An exposed β-sheet bordered by acidic loops poses a mixed chemical problem. A binder has to cover nonpolar side chains on the strands, while any carboxylate or backbone group that it shields from water needs a new partner. The site studied here was of this kind, on an N-acetyltransferase from Rathayibacter rathayi.

The target sequence was: MWVLADASHEEALNHFVCADPPKWLWDKHRGRHHPSKWELETQSAIRGLRLPVPEDEGVILAMFGSEIAGVIWLSFDVDETQLLVRAIATHIDYRGTGLGGRLLDEGLRLLEANRLYHQLDCAFWANIHSSNDASKHLFASRGFVDIDESPVGTSPAGLHTWAKAPGLV

The starting design was an 82-residue helical minibinder: MSKKELIEEIIQRAKELYKKAYKKVPESFKGGFTWPYKQMEKYLRKQLEKMSEEELKEVKEELIERVKDKLEKIAKKLKKMQ

Folding the sequences together gives this model.
């Protein structure tokens, strides 16, 4: 079930579908739109993965047979001393199965293992779109806290920074 | 002072406020503290580019105070999490 992505997975990831609908909508009055544009942004990020990722990154796949049911992309940024969940997505066909929670748990286990290996006392981080209620609930349930502020200087994309204290995996 | 120079002055003052807030951030959160600041700086530049030179002169000190307040609130939240 849990697999570290390598070059053999790149083609499948380039076609990964996690947005519903899977592409931008169009109509005459609104132009281009999407009810959950953060899903398309995440889908695009996953489709743009080049494998293998750098040594300070990791991608965990949830495999159901030959299919990629879920993806979590992580980084350990030595220069910034941060452990980051870069992206997390469930394939559209596997929504509502609890896979998102299992993906995050596996990702945090790998981040914690890297933290301990490098003997670091540093937190875990994520950037979550302010309208992405599903991710907000999921990350809050795992001890992440929204530390961002809405006023001048808030991310133009509506991304909020979330943090989790180290050692609470 | 040109609009471009006013914008860069405001950004430089925001960077100094970031450095001050960074010192107050708990050690375990220092590495990740950079990301909220970089996002704030990027958005701030976009807002400043939309303003006229005269508008910038009028609001400069208020904007800097808002940056300071945001950075201090973030640092305070992180202290509560340690």
């Amino acid at each position: 079930m849990w697999v570290l992505a390598d070059a053999s997975h790149e083609e499948a990831l380039n076609h990964f579908v996690c947005a519903d609908p899977p592409k931008w909508l169009w109509d005459k009055h609104r132009g281009r739109h999407h009810p959950s544009k953060w899903e398309l942004e995440t889908q695009s990020a996953i489709r743009g993965l080049r494998l293998p990722v750098p040594e300070d990154e990791g991608v965990i796949l949830a495999m159901f047979g030959s299919e990629i049911a879920g993806v979590i992309w992580l980084s350990f940024d030595v220069d910034e001393t941060q452990l980051l969940v870069r992206a997390i997505a469930t394939h559209i066909d596997y929504r509502g199965t609890g896979l998102g929670g299992r993906l995050l748990d596996e990702g945090l286990r790998l981040l914690e293992a890297n933290r301990l290996y490098h003997q670091l006392d540093c937190a875990f981080w994520a950037n979550i779109h302010s309208s992405n209620d599903a991710s907000k609930h999921l990350f809050a349930s795992r001890g992440f806290v929204d530390i961002d502020e809405s006023p001048v200087g808030t991310s133009p994309a509506g991304l909020h920074t979330w943090a989790k204290a180290p050692g609470l995996v | 002072m040109s609009k471009k120079e006013l914008i860069e002055e405001i950004i430089q003052r925001a960077k100094e406020l970031y450095k001050k807030a960074y010192k107050k951030v708990p050690e375990s959160f220092k590495g990740g503290f950079t990301w909220p600041y970089k996002q704030m700086e990027k958005y701030l530049r976009k807002q400043l580019e939309k303003m006229s030179e005269e508008e910038l002169k009028e609001v400069k000190e208020e904007l800097i105070e808002r940056v300071k307040d945001k950075l201090e609130k973030i640092a305070k939240k992180l202290k509560k999490m340690q």

All structures and binding effects described here were inferred by computation, and none was measured.

The binder met the target with its second and third helices. Helix 2 lay against the strands around target W125 and T161, while helix 3 followed the loop from target V145 to E149. Each mutant carried two mutations in the binder and was compared with the template, meaning the best design up to that point.

The first mutant changed L to S at position 44 and K to L at position 77, and gave a large predicted loss. Binder L44 had no lasting contact with the target. K77, on helix 3, had hydrogen-bonded to the backbone of target D146, rested against I147 and formed a salt bridge with E149. A leucine side chain can supply neither polar interaction, a plausible cost, although the mutant could not be placed reliably on the target.

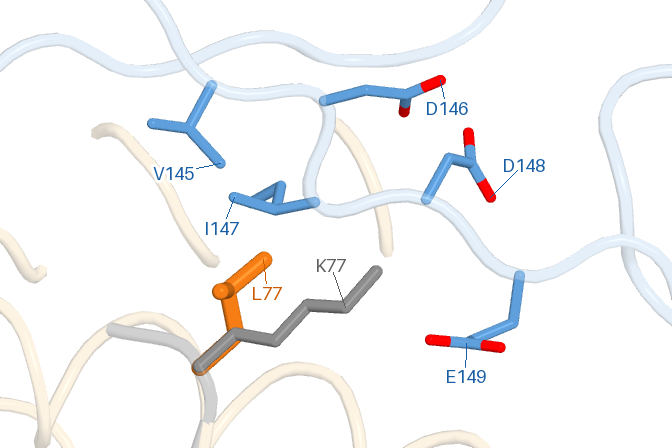
K to L at position 77, laid onto the template's pose near target D146, I147 and E149, with the old side chain gray, the new one orange and target residues blue. Only one of the repeated predictions is pictured each time, with dashes for its possible hydrogen bonds; the text follows the consensus of the predictions, so the two can differ.

Changing S to N at position 28 and Q to M at position 47 produced a predicted loss. Binder S28 had sat against target D121 and P166, its backbone hydrogen-bonded to that of A123, whereas binder Q47 only grazed target V152. The mutant's binding position was uncertain, and the contacts offered no clear explanation.

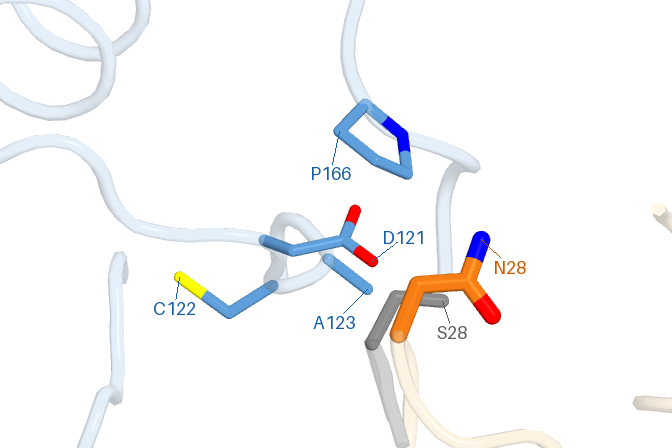
S to N at position 28, beside target D121, A123 and P166.

F to K at position 29, together with K to L at position 46, led to a large predicted loss. The ring of binder F29 had covered a nonpolar patch formed by target A123, W125, A163 and A165, while binder K46 had no consistent partner. No dependable complex emerged, perhaps because lysine would have to bury its charge on that patch.

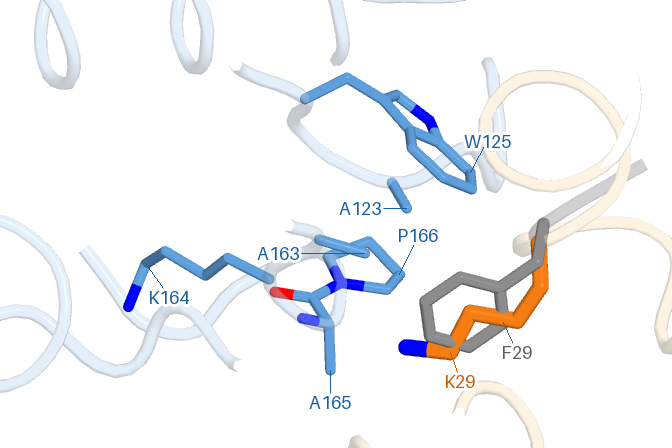
F to K at position 29, laid onto the template's pose among target A123, W125, A163 and A165.

With Y to F at position 43 and K to D at position 77, the predicted loss was large. Binder Y43 had leaned on target P156, and phenylalanine removed only its hydroxyl. Aspartate reversed the charge of a residue that had paired with target E149. Repulsion from the acidic loop was a reasonable inference, though there was no trustworthy pose to confirm it.

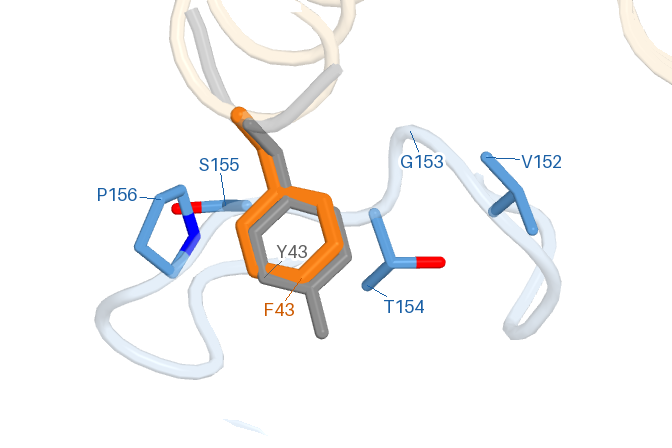
Y to F at position 43, laid onto the template's pose along target V152 to P156.

The next mutant combined G to Q at position 31 with F to G at position 33 and showed a predicted loss. Binder G31 had brushed target E80, T81 and Q82, and binder F33 had lightly touched target W125. The mutant found no well-defined placement. Added bulk at 31 may have crowded the interface, or the flexible glycine at 33 may have loosened helix 2.

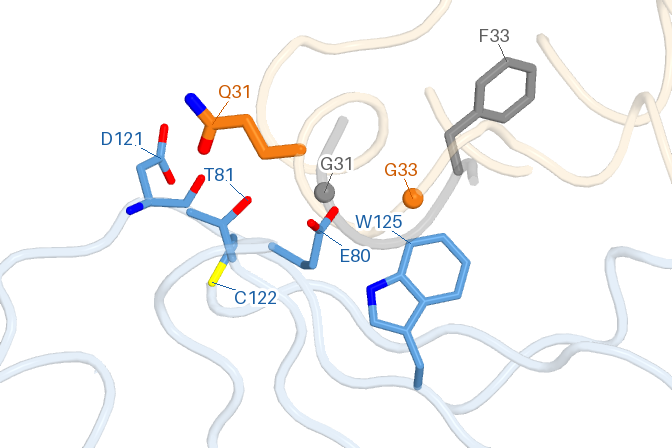
G to Q at position 31 and F to G at position 33, near target E80, T81 and W125.

F to S at position 29 and K to N at position 73 brought a large predicted loss. Serine was probably too small and polar to replace a phenyl ring against target W125 and the nearby alanines, and binder K73 had lain against target E149. Either mutation could have contributed, and the new complex remained unresolved.

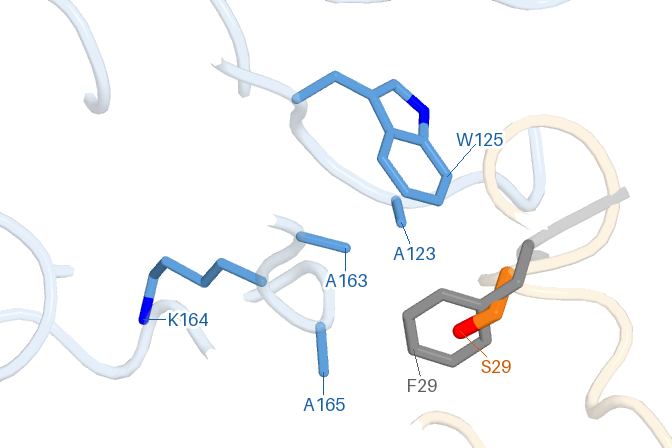
F to S at position 29, with target A123, W125, A163 and A165.

When E to L at position 27 was paired with K to R at position 77, a large predicted loss followed. Binder E27 had made only glancing contact with target D121. Arginine preserved the positive charge at 77, yet no reliable pose was found. If that mutation was responsible, the target loop was sensitive to side-chain shape as well as charge.

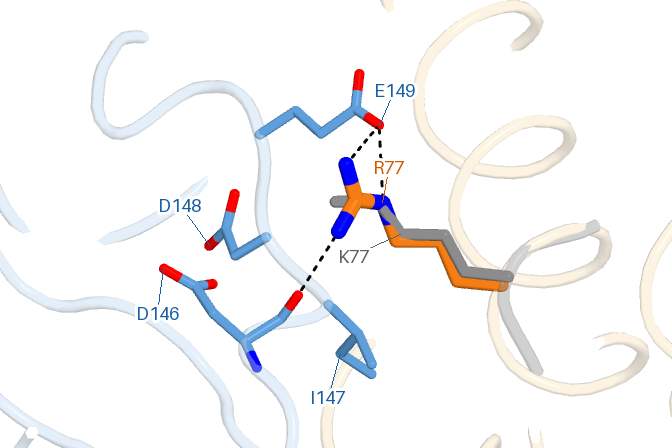
K to R at position 77, beside target D146 to E149.

W to L at position 35 and D to E at position 69 brought a large predicted gain. Binder W35 had rested on target N127 and T161, whereas L35 lay against target Q82 and W125. Elsewhere, the backbone of binder G31 acquired a hydrogen bond to target Q82, and binder P36 reached target I147. Position 69 had no steady contact before or after. The smaller leucine may have let helix 2 settle more snugly onto the sheet, although it was not tested alone. This mutant became the template, carrying both mutations forward.

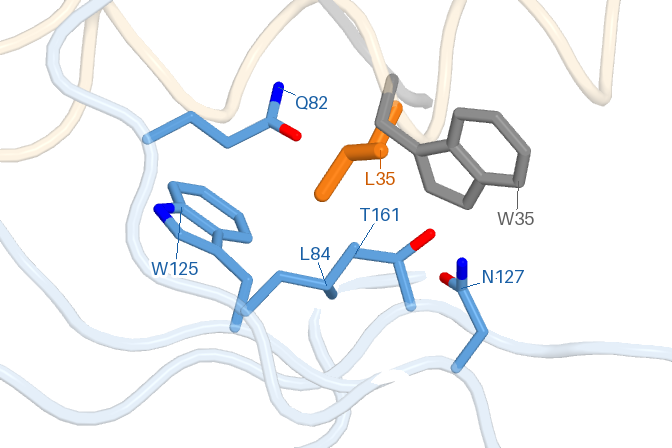
W to L at position 35, among target Q82, L84, W125, N127 and T161.

On the new template, G to Y at position 32 and R to T at position 66 gave a large predicted loss. Binder G32 had skimmed target T81, Q82 and W125, and binder R66 had just reached target V152. A glycine facing a sheet often leaves little room for a ring, so crowding was plausible, though the mutant's placement was uncertain.

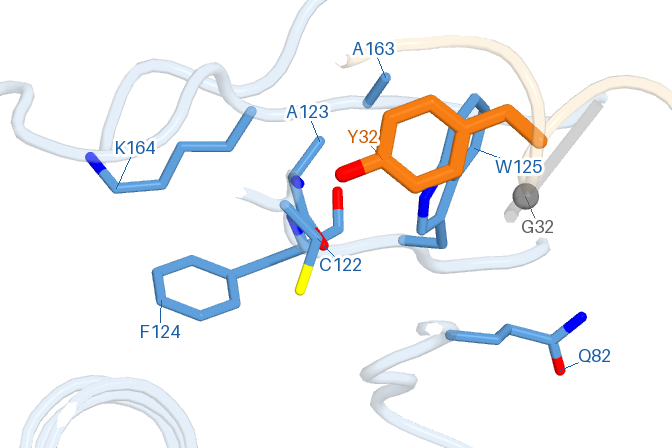
G to Y at position 32, laid onto the template's pose near target Q82, A123 and W125.

Reverting L to W at position 35 while changing K to H at position 70 resulted in a large predicted loss. The mutant, which had no convincing pose, gave up the leucine against target Q82 and W125, along with the lysine that had formed a salt bridge with target D148 and touched V152. This fitted a preference for leucine at 35, but the shorter, mostly neutral histidine could also have been responsible.

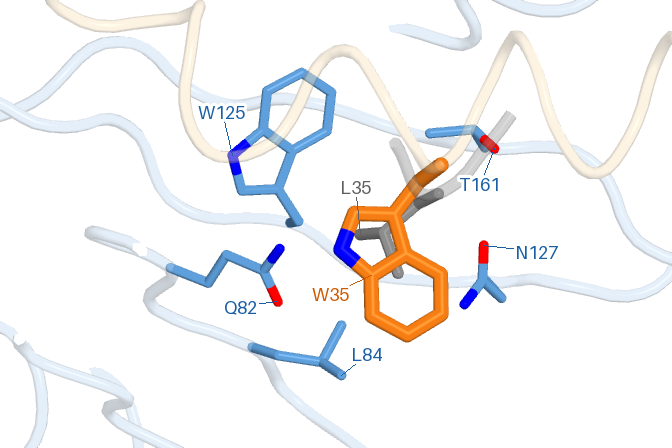
L to W at position 35, with target Q82, W125, N127 and T161.

For G to Q at position 31 with Y to Q at position 43, the outcome was a large predicted loss. The backbone hydrogen bond from binder G31 to target Q82 disappeared, and Q31 made only faint contact with target E80, T81, Q82 and C122. Binder Y43 had rested on target T154 in this template, whereas Q43 had no regular partner. Both glutamines thus gave up an interaction without supplying a firm replacement.

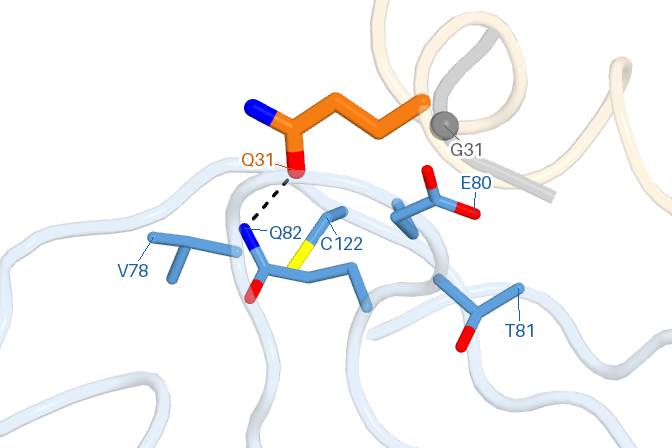
G to Q at position 31, near target E80, T81, Q82 and C122.

Q to W at position 39 and K to V at position 77 ended in a large predicted loss. Binder W39 lay against target L159, as the glutamine had. Binder V77 kept the contact with target I147 but lost the hydrogen bond to the D146 backbone. This suggested that nonpolar contact alone was insufficient at 77, although the bulky tryptophan may have had its own cost.

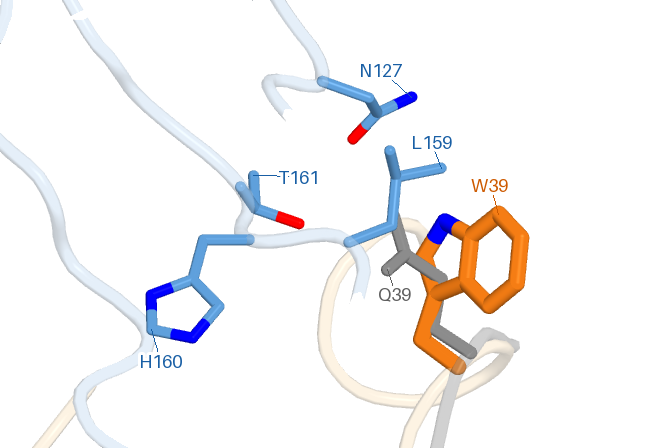
Q to W at position 39, beside target N127, L159, H160 and T161.

A mutant with R to T at position 66 and M to F at position 81 showed a large predicted loss. Binder M81 had fitted against target V145 and A163, where a rigid ring might adapt less well than a flexible chain. No clear pose was available to check this. Threonine, which is poorly suited to helices, had also appeared at 66 in an earlier loss and could not be excluded.

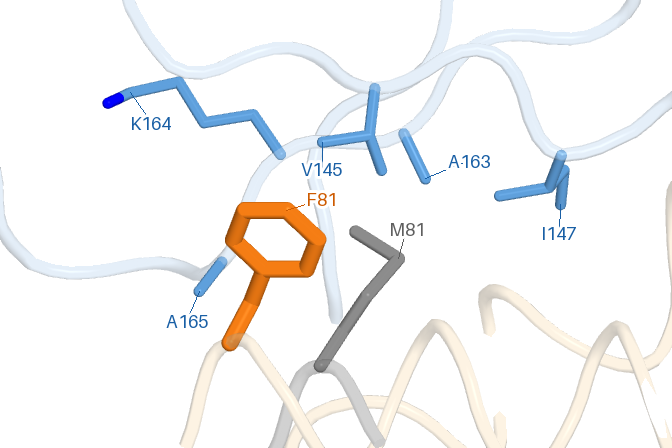
M to F at position 81, with target V145, I147 and A163.

Pairing F to H at position 29 with K to F at position 77 gave a large predicted loss. Histidine put a more polar ring where binder F29 had covered target A123, W125, A163 and A165, and a phenylalanine side chain could not reproduce lysine's hydrogen bond to the backbone of target D146. Both explanations remained inferences, since the mutant had no reliable placement.

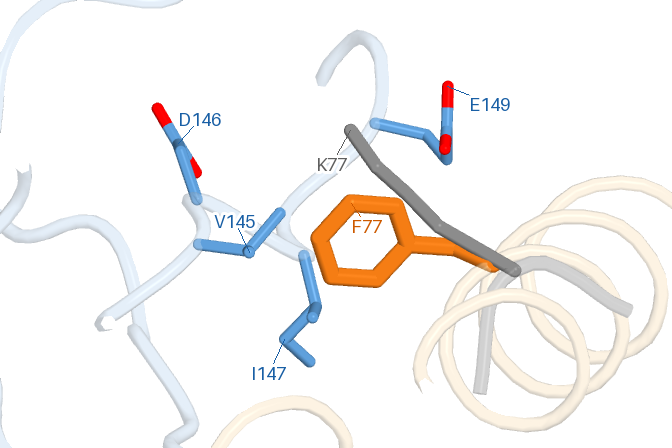
K to F at position 77, laid onto the template's pose near target V145, D146, I147 and E149.

S to T at position 28 and M to I at position 81 left predicted binding essentially unchanged. Binder T28 retained the backbone hydrogen bond with target A123 and the contacts with D121, C122 and P166, while adding a hydrogen bond to D121 and packing against A123. Binder I81 still touched target V145 but no longer reached A163. The effects may have cancelled, or both may have been small. The template was kept.

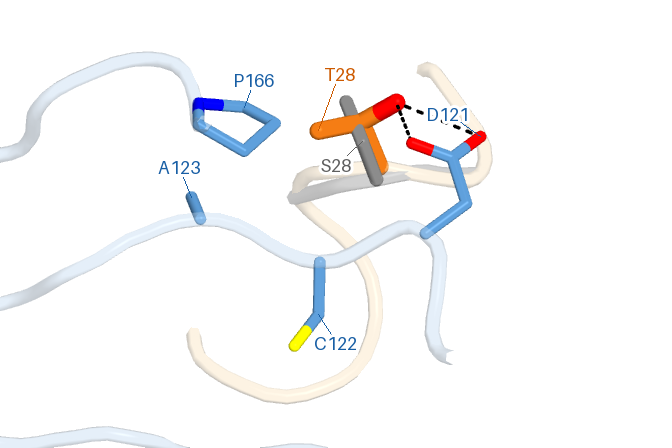
S to T at position 28, with target D121, C122, A123 and P166.

L to N at position 35, combined with M to F at position 40, caused a large predicted loss. Binder N35 scarcely reached target Q82 and lacked leucine's contact with W125, while position 40 exchanged target V152 for P151. Binder M81 picked up target K164, but binder P36 and L78 came away from target I147 and W125, respectively. The binder appeared to have shifted, possibly because a polar amide supported the nonpolar center poorly.

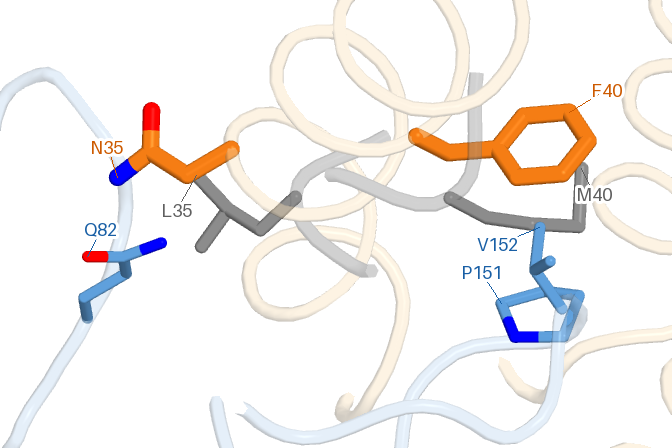
L to N at position 35 and M to F at position 40, with the template laid onto the mutant's pose near target Q82, P151 and V152.

Changing S to R at position 28 and E to K at position 49 yielded a predicted gain. Binder R28 formed a salt bridge with target D121, kept the packing against D121 and P166 and the backbone hydrogen bond with A123, and no longer touched C122. Position 49 had no steady contact in either form. The new ion pair was a plausible explanation, although neither mutation was tested alone and both made the binder more positive, which may have suited this acidic site. Both were retained.

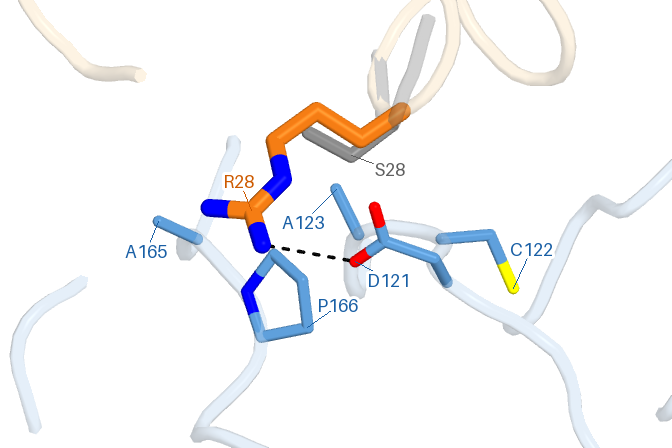
S to R at position 28, beside target D121, A123 and P166.

That mutant was the best design overall and represented a large predicted gain over the start, with a confidently modelled interface. It carried S to R at position 28, W to L at position 35, E to K at position 49 and D to E at position 69.

Its sequence was: MSKKELIEEIIQRAKELYKKAYKKVPERFKGGFTLPYKQMEKYLRKQLKKMSEEELKEVKEELIERVKEKLEKIAKKLKKMQ

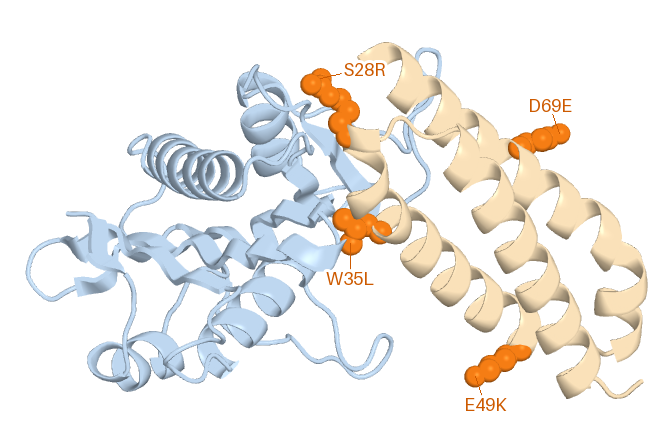
The final complex, with the target pale blue, the binder pale orange and side chains that differ from the start as orange spheres.

Taken together, the predictions favored a nonpolar center with polar anchors around it. Binder F29, L35 and L78 covered target W125, binder P36, I74 and L78 met target I147, and binder M81 lay on target V145 and A163. At the rim, binder R28 and K70 paired with target D121 and D148, binder K77 bonded to the backbone of target D146, and binder Q39 hydrogen-bonded to target N127 and T161. Because mutations came in pairs, each preference was tentative. The favored binder had phenylalanine at 29, a medium aliphatic side chain at 35, glycines at 31 and 32, arginine at 28 and lysines at 70 and 77. The predictions argued against polar side chains at 29 or 35, added bulk at 31, 32 or 35, and every replacement tried for K77.